Interviewer: Which surface of the target, the flagellar protein FliT from Alteromonadales, does this nanobody cover? These are the starting sequences.

Target: MNQLQAEQKIQSLLLYMAESIEKGNWHKIREADRQLMSLINGIKEASWFTSFEPKLVSLKRDYEKKIQLINAQKEDMSKKMQRHQTDSDGILAYKQLTESIGQ

Nanobody: QVQLQESGGGLVQSGGSLRLSCAASRNILSFISMGWYRQAPGNQRELVASIYAAGPLDYVDSVKGRFTISRDIAENTVYLQMNSLNPEDTAVYYCKGTIQSGGEYYHYWGKGTQVTVSS

Predicted structure:
């Protein structure tokens, strides 16, 4: 996978996640988060990753906004239903990765 | 100068099948997503099915198991196979493509193709 293909797939997953958040579809949000994490982990080993990293920093804001929205919806659902923790592990892994890239 | 052209619409009896095609003037691999929307008279345009460059497929619940989105890279075309059609599927069907450039999303629409399902 070259850098252009990776960027296009990242943007595709971000679009899919944004639309899934708007619809409140938690299963699709979790799936999109898992696929994004897998993709980013796969490209960290690419020879071009260091030159791509500034673009990932510019996308960090969008990741944080989407995660904050997910957390707010998750908290609201917990208050109403006493939910199981099905989404938190994926969100935590995603946050740890974005902090690592941002430093 | 991105152009999307739908075809394959028409009149079909309830329970029948149609296949819609969307030919793109640009390599379909350059789109981060492509999909089908529909609009019945008096309603808002709604998503029917999407295919994302990263792999996900998305369908509205009312068409799951009946409709299949696919693409043929060699023919530069996206398809919507519509099976078990019912009168509620009657609408103008629009092809949509999305390109990301410079941090912005650009959405392109076809002109639409009429699908009419008679009882």
């Amino acid at each position: 996978m070259n850098q252009l293909q990776a960027e296009q797939k990242i943007q595709s997953l971000l679009l899919y996640m944004a639309e899934s958040i708007e619809k409140g579809n938690w299963h699709k949000i979790r799936e999109a988060d898992r696929q994004l994490m897998s993709l980013i982990n796969g490209i960290k080993e690419a020879s071009w990753f260091t030159s791509f990293e500034p673009k990932l920093v510019s996308l960090k804001r969008d990741y944080e906004k989407k995660i904050q929205l997910i957390n707010a919806q998750k908290e609201d659902m917990s208050k109403k239903m006493q939910r199981h923790q099905t989404d938190s592990d994926g969100i935590l892994a995603y946050k740890q990765l974005t902090e690592s890239i941002g430093q | 100068q991105v152009q999307l052209q739908e075809s394959g619409g028409g009149l079909v009896q309830s329970g029948g099948s149609l296949r819609l095609s969307c030919a793109a003037s640009r390599n379909i691999l350059s789109f981060i997503s492509m999909g089908w929307y529909r609009q019945a008279p008096g309603n808002q345009r709604e998503l029917v099915a999407s295919i994302y460059a990263a792999g996900p497929l998305d369908y509205v619940d009312s068409v799951k198991g009946r409709f299949t989105i696919s693409r043929d890279i060699a023919e530069n075309t996206v398809y919507l196979q519509m099976n078990s059609l019912n009168p509620e599927d009657t609408a103008v069907y629009y092809c949509k493509g999305t390109i990301q450039s410079g941090g912005e999303y650009y959405h392109y629409w076809g002109k639409g193709t009429q699908v009419t399902v008679s009882s």

Designer: It covers a helical face, with target Q8, K9, Q11 and S12 at one end, L13, L15 and Y16 in the middle, and charged E19, K23 and K28 beyond. Numbering is sequential along each chain, with no antibody scheme. All structures and binding effects here are computed predictions, with no laboratory measurement behind them.

Interviewer: Each round alters the reference, the best nanobody so far. What does Y52K do in CDR2?

Designer: It is predicted to weaken binding. The tyrosine lies against target L15 and Y16 and hydrogen-bonds to E19. Lysine could in principle pair with that glutamate, but no reliable pose emerges, suggesting that charge cannot replace the ring.

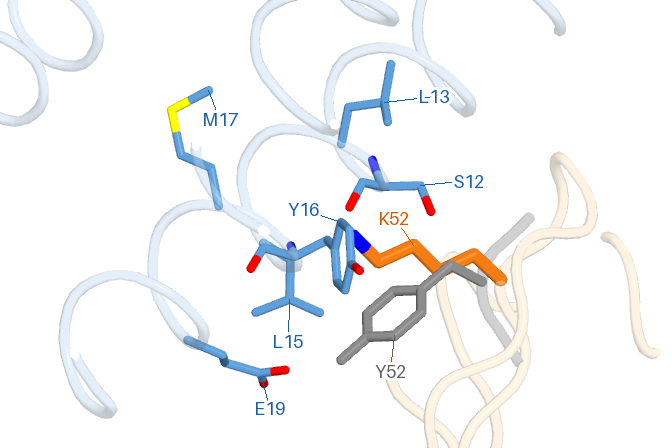
Y52K laid onto the earlier pose near target L15, Y16 and E19, with the old side chain gray, the new one orange and target residues blue. Dashes in these pictures mark polar contacts in a single prediction; the description keeps to bonds found in a majority of the models.

Interviewer: And Y52I?

Designer: Computed binding goes down, and the pose is uncertain. Isoleucine is hydrophobic, but probably lacks both the flat surface for target L15 and Y16 and the hydroxyl for E19.

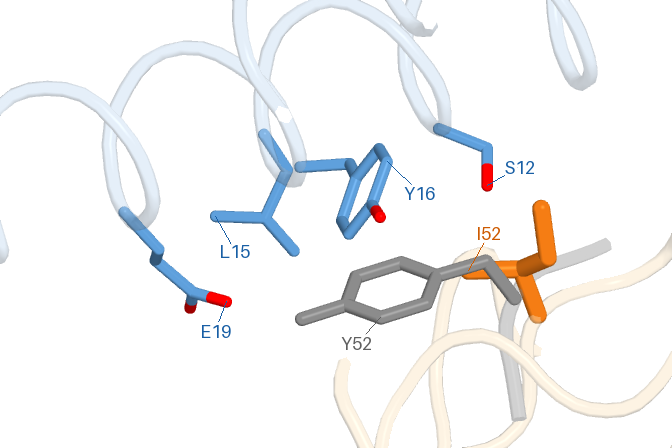
Y52I laid onto the earlier pose beside target L15, Y16 and E19.

Interviewer: What about L29W in CDR1?

Designer: This is predicted to be deleterious, with no dependable placement of the binder. Leucine hydrogen-bonds to target Q8 through its backbone. Tryptophan has the same backbone, so its bulk may be the difficulty.

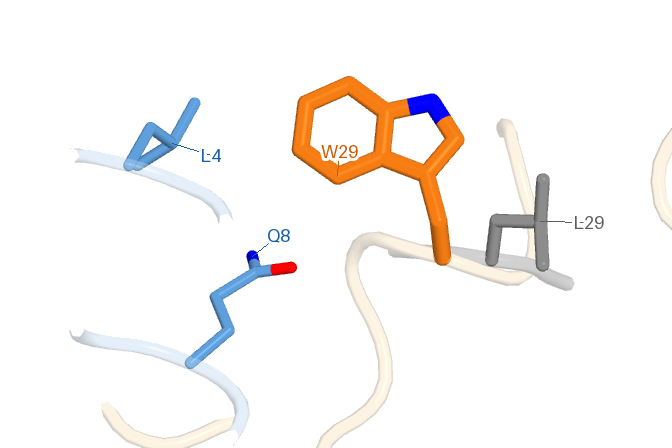
L29W near target L4 and Q8.

Interviewer: How does L57T fare in CDR2?

Designer: It is predicted to bind better and becomes the reference. Both leucine and threonine only graze target Y16. Elsewhere, binder Q100 and Y105 gain hydrogen bonds to target Q11 and K66 respectively, while binder T98 leaves target L15. The benefit may be indirect, since the local contacts don't explain it.

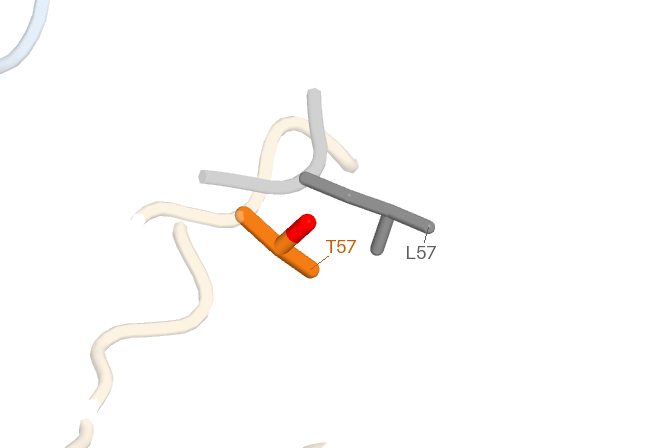
L57T, with no target residue close enough to be drawn.

Interviewer: What happens with Y52S?

Designer: The modelled interface deteriorates sharply, leaving no trustworthy pose. Serine keeps a hydroxyl, but is presumably too short to reach target E19 or cover L15 and Y16. All three replacements point to a need for tyrosine's shape and reach.

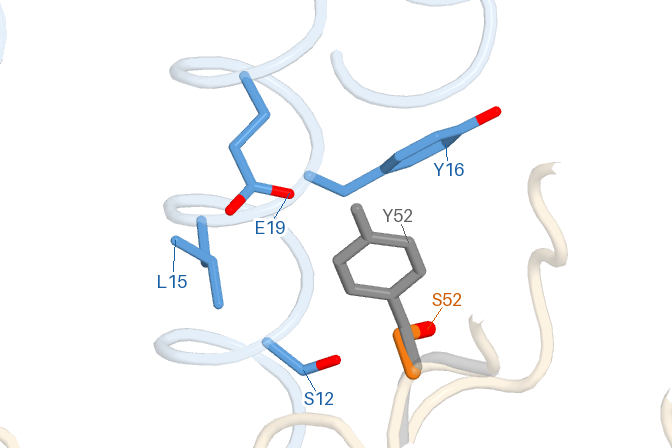
Y52S laid onto the earlier pose beside target L15, Y16 and E19.

Interviewer: And I32Q in CDR1?

Designer: It is predicted to bind far worse. Isoleucine nestles against target Q11, S12 and L15, with a backbone hydrogen bond to S12. Glutamine yields no credible pose, perhaps because a polar amide fills that spot poorly.

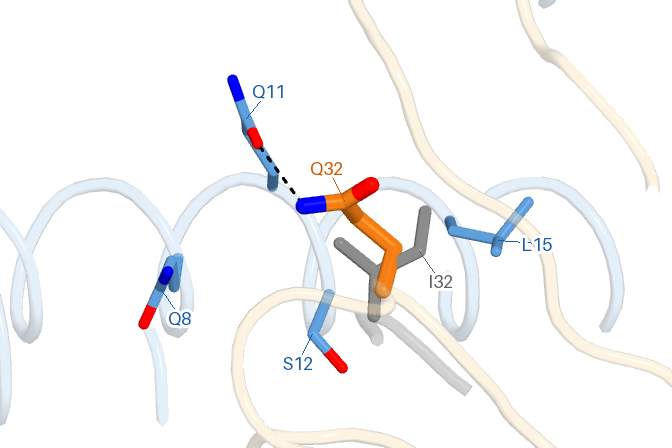
I32Q among target Q8, Q11, S12 and L15.

Interviewer: What does A53I do in CDR2?

Designer: Computed binding falls steeply, and the complex becomes uncertain. Alanine's backbone hydrogen-bonds to target S12, so the loop runs close to the helix and may have no room for a branched side chain.

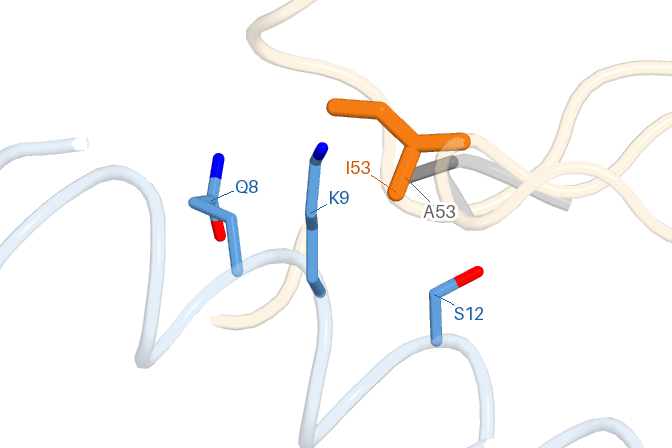
A53I beside target Q8, K9 and S12.

Interviewer: How about S33N in CDR1?

Designer: It is predicted to be strongly deleterious, and no pose can be trusted. Serine merely brushes target L15, so the contacts do not account for such a large loss.

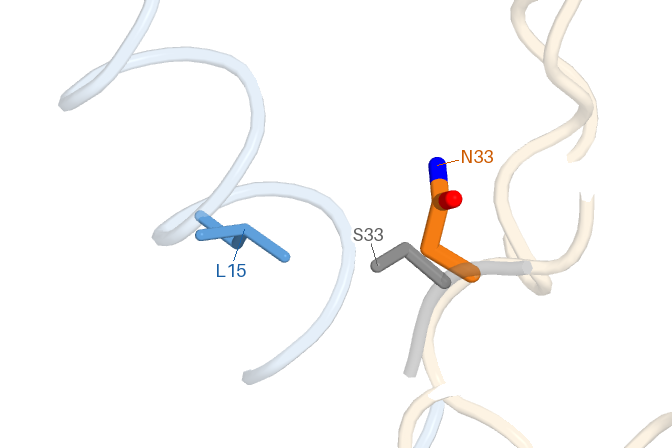
S33N next to target L15.

Interviewer: What comes of I32A?

Designer: The modelled interface deteriorates greatly, with the binder's placement in doubt. Alanine is nonpolar but would leave much of the space against target Q11, S12 and L15 empty. Together with glutamine, it suggests that both bulk and hydrophobicity matter here.

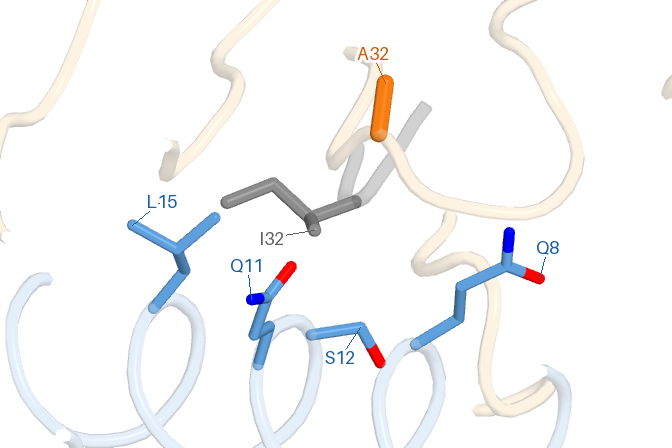
I32A among target Q8, Q11, S12 and L15.

Interviewer: And D58E in CDR2?

Designer: This is predicted to weaken binding greatly. Aspartate forms salt bridges with target K23 and K28, whereas glutamate gives no convincing pose. The charge is unchanged, so the extra length may misplace the carboxylate.

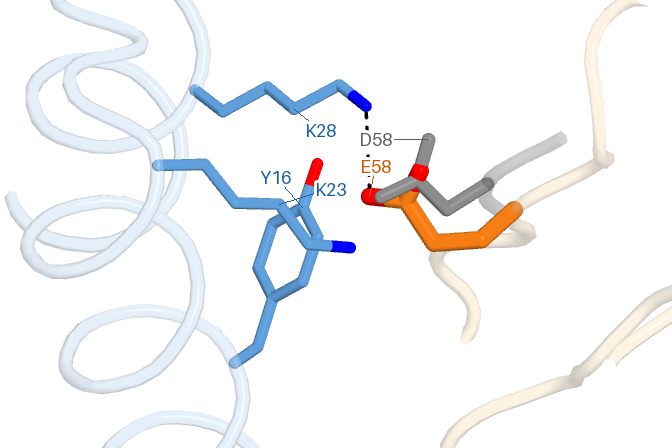
D58E near target Y16, K23 and K28.

Interviewer: What is the effect of S33R?

Designer: Computed binding goes up, and the change is carried forward alongside L57T. Where serine hardly met target L15, arginine rests against it and forms a salt bridge with E19. Its long reach and positive tip probably outweigh the contact that binder Y105 loses with target L15.

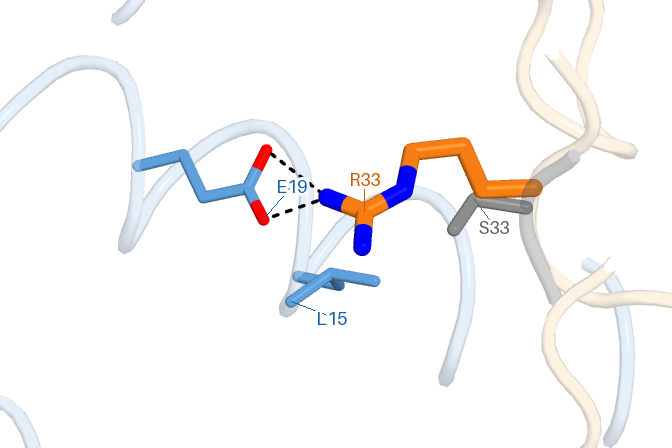
S33R beside target L15 and E19.

Interviewer: What about P56I in CDR2?

Designer: The modelled interface improves, making this the reference. Isoleucine keeps proline's contacts with target L13 and Y16 and extends to target A32 and Q35, plausibly filling a largely nonpolar patch more completely. Binder L29 now meets target Q5, the backbone of binder S30 hydrogen-bonds to target Q8, and binder D58 leans on target Y16. In exchange, binder R33 loses target L15, and D58 loses its salt bridge with target K23.

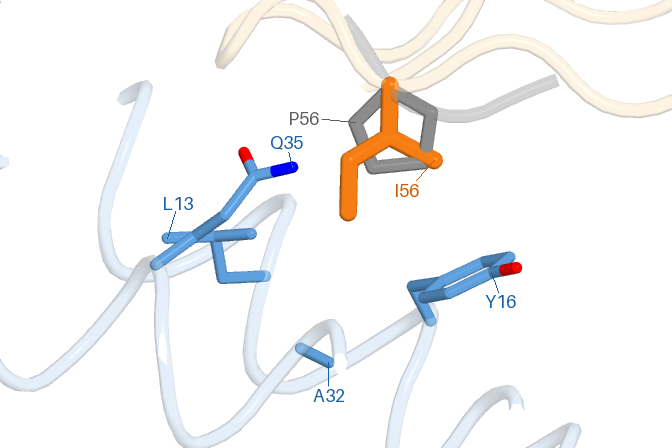
P56I among target L13, Y16, A32 and Q35.

Interviewer: How does L29F fare?

Designer: It is predicted to be neutral, so leucine stays. Phenylalanine keeps the backbone hydrogen bond to target Q8 and trades contact with Q5 for K9, apparently an even exchange. The position seems to accommodate this ring, though not the larger tryptophan tried on the starting design.

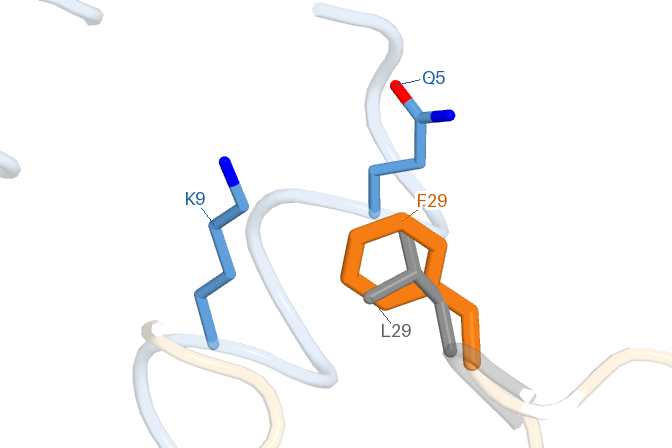
L29F near target Q5 and K9.

Interviewer: And A53M?

Designer: Computed binding drops heavily, with no reliable pose. In this reference, alanine only skims target Q8, K9 and S12. Methionine is more flexible than isoleucine, yet may still be too large for the gap.

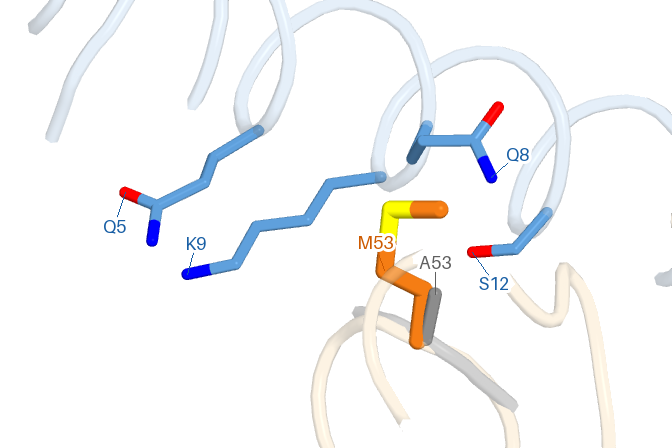
A53M laid onto the earlier pose near target Q8, K9 and S12.

Interviewer: What does A54F do in CDR2?

Designer: It is predicted to be highly deleterious, and the pose is unresolved. Alanine tucks against target K9 and L13 while its backbone hydrogen-bonds to S12. A phenyl ring would probably push the loop away from the helix.

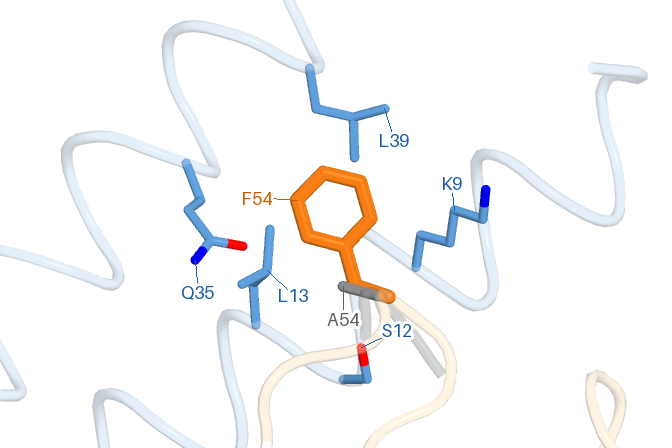
A54F laid onto the earlier pose near target K9, S12 and L13.

Interviewer: What happens with A53G?

Designer: This is predicted to bind much worse, without a dependable pose. Crowding cannot explain it, since glycine is smaller. Alanine's methyl may steady the loop beside target Q8, K9 and S12, while larger groups fail to fit.

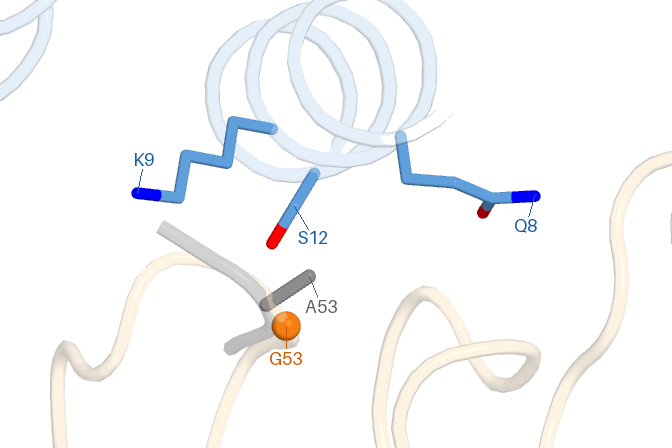
A53G beside target Q8, K9 and S12.

Interviewer: And I56F?

Designer: The modelled interface deteriorates severely, and the binder cannot be placed with confidence. Isoleucine fits among target L13, Y16, A32 and Q35. That space also accepts proline, so it may suit compact aliphatic groups better than a broad aromatic ring.

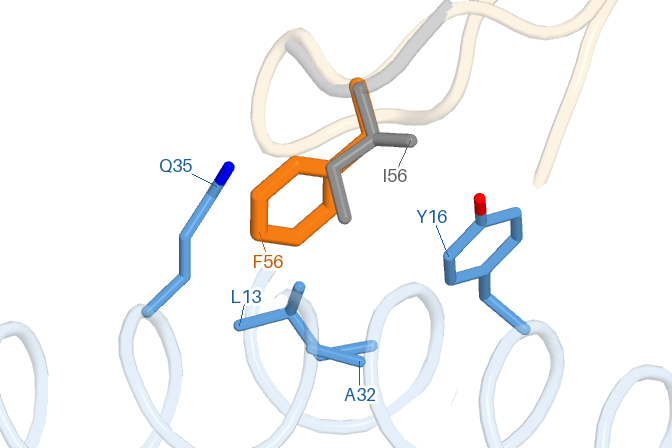
I56F laid onto the earlier pose among target L13, Y16, A32 and Q35.

Interviewer: What about R33N?

Designer: It is predicted to weaken binding. The salt bridge with target E19 disappears, asparagine finds no lasting partner, and binder L29 loses contact with target Q5. This supports the inference that arginine helps through its length and charge.

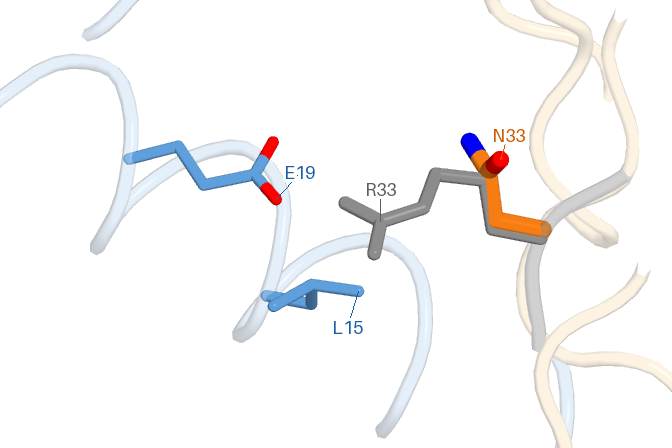
R33N near target L15 and E19.

Interviewer: How does Q100L fare in CDR3?

Designer: It is predicted to be beneficial and is kept. Glutamine by now has only marginal contact with target Q11, whereas leucine settles against it, and binder Y105 regains target L15. The nonpolar stem of a target glutamine can plausibly serve as a packing surface.

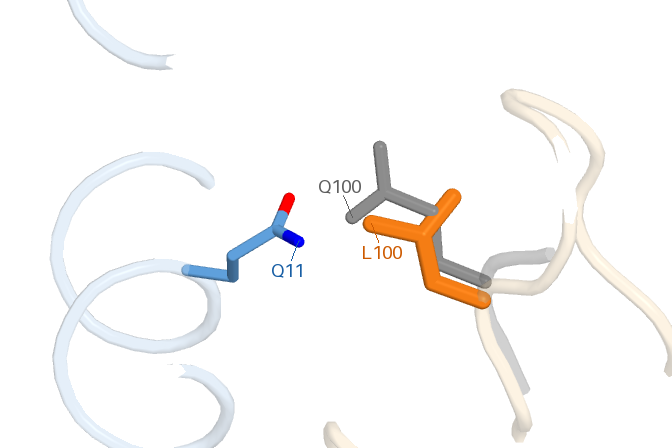
Q100L beside target Q11.

Interviewer: Which design is best overall?

Designer: The one carrying S33R+P56I+L57T+Q100L. It is predicted to bind far better than the start, and its interface is modelled with confidence.

Final nanobody: QVQLQESGGGLVQSGGSLRLSCAASRNILSFIRMGWYRQAPGNQRELVASIYAAGITDYVDSVKGRFTISRDIAENTVYLQMNSLNPEDTAVYYCKGTILSGGEYYHYWGKGTQVTVSS

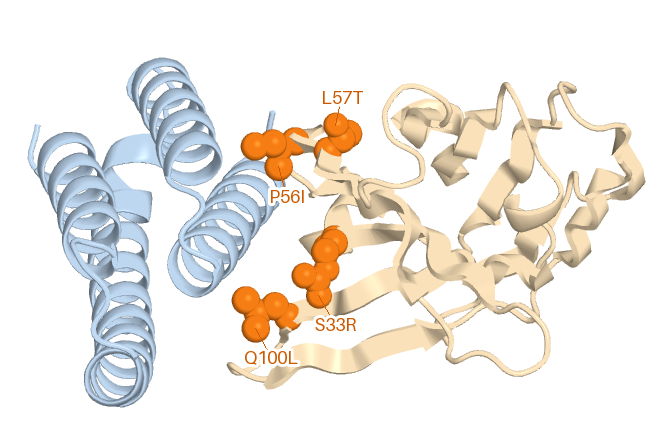
The whole final complex, with the target pale blue, the binder pale orange and side chains that differ from the start as orange spheres.

Interviewer: So what does this target want from a binder?

Designer: The predictions favor close nonpolar packing along the helix, flanked by well-placed charges. Binder I32 covers target Q11, S12 and L15, and binder Y52 spans target S12, L15 and Y16 while hydrogen-bonding to E19. Branched aliphatic side chains suit binder position 56, against target Y16, A32 and Q35, and binder position 100, against target Q11. For charge, the predictions favor binder R33 opposite target E19 and the short binder D58 opposite target K28.

Where CDR2 hugs the helix, they favor alanine at binder positions 53 and 54, the latter with a backbone hydrogen bond to target S12. Threonine is preferred to leucine at binder position 57, for unclear reasons. Binder position 29 bonds to target Q8 through its backbone and takes leucine or phenylalanine.

On the binder, the predictions argue against replacing Y52, shrinking I32 or making it polar, lengthening D58, and adding bulk at 53 or 54. They also disfavor glycine at 53, asparagine at 33, phenylalanine at 56 and tryptophan at 29.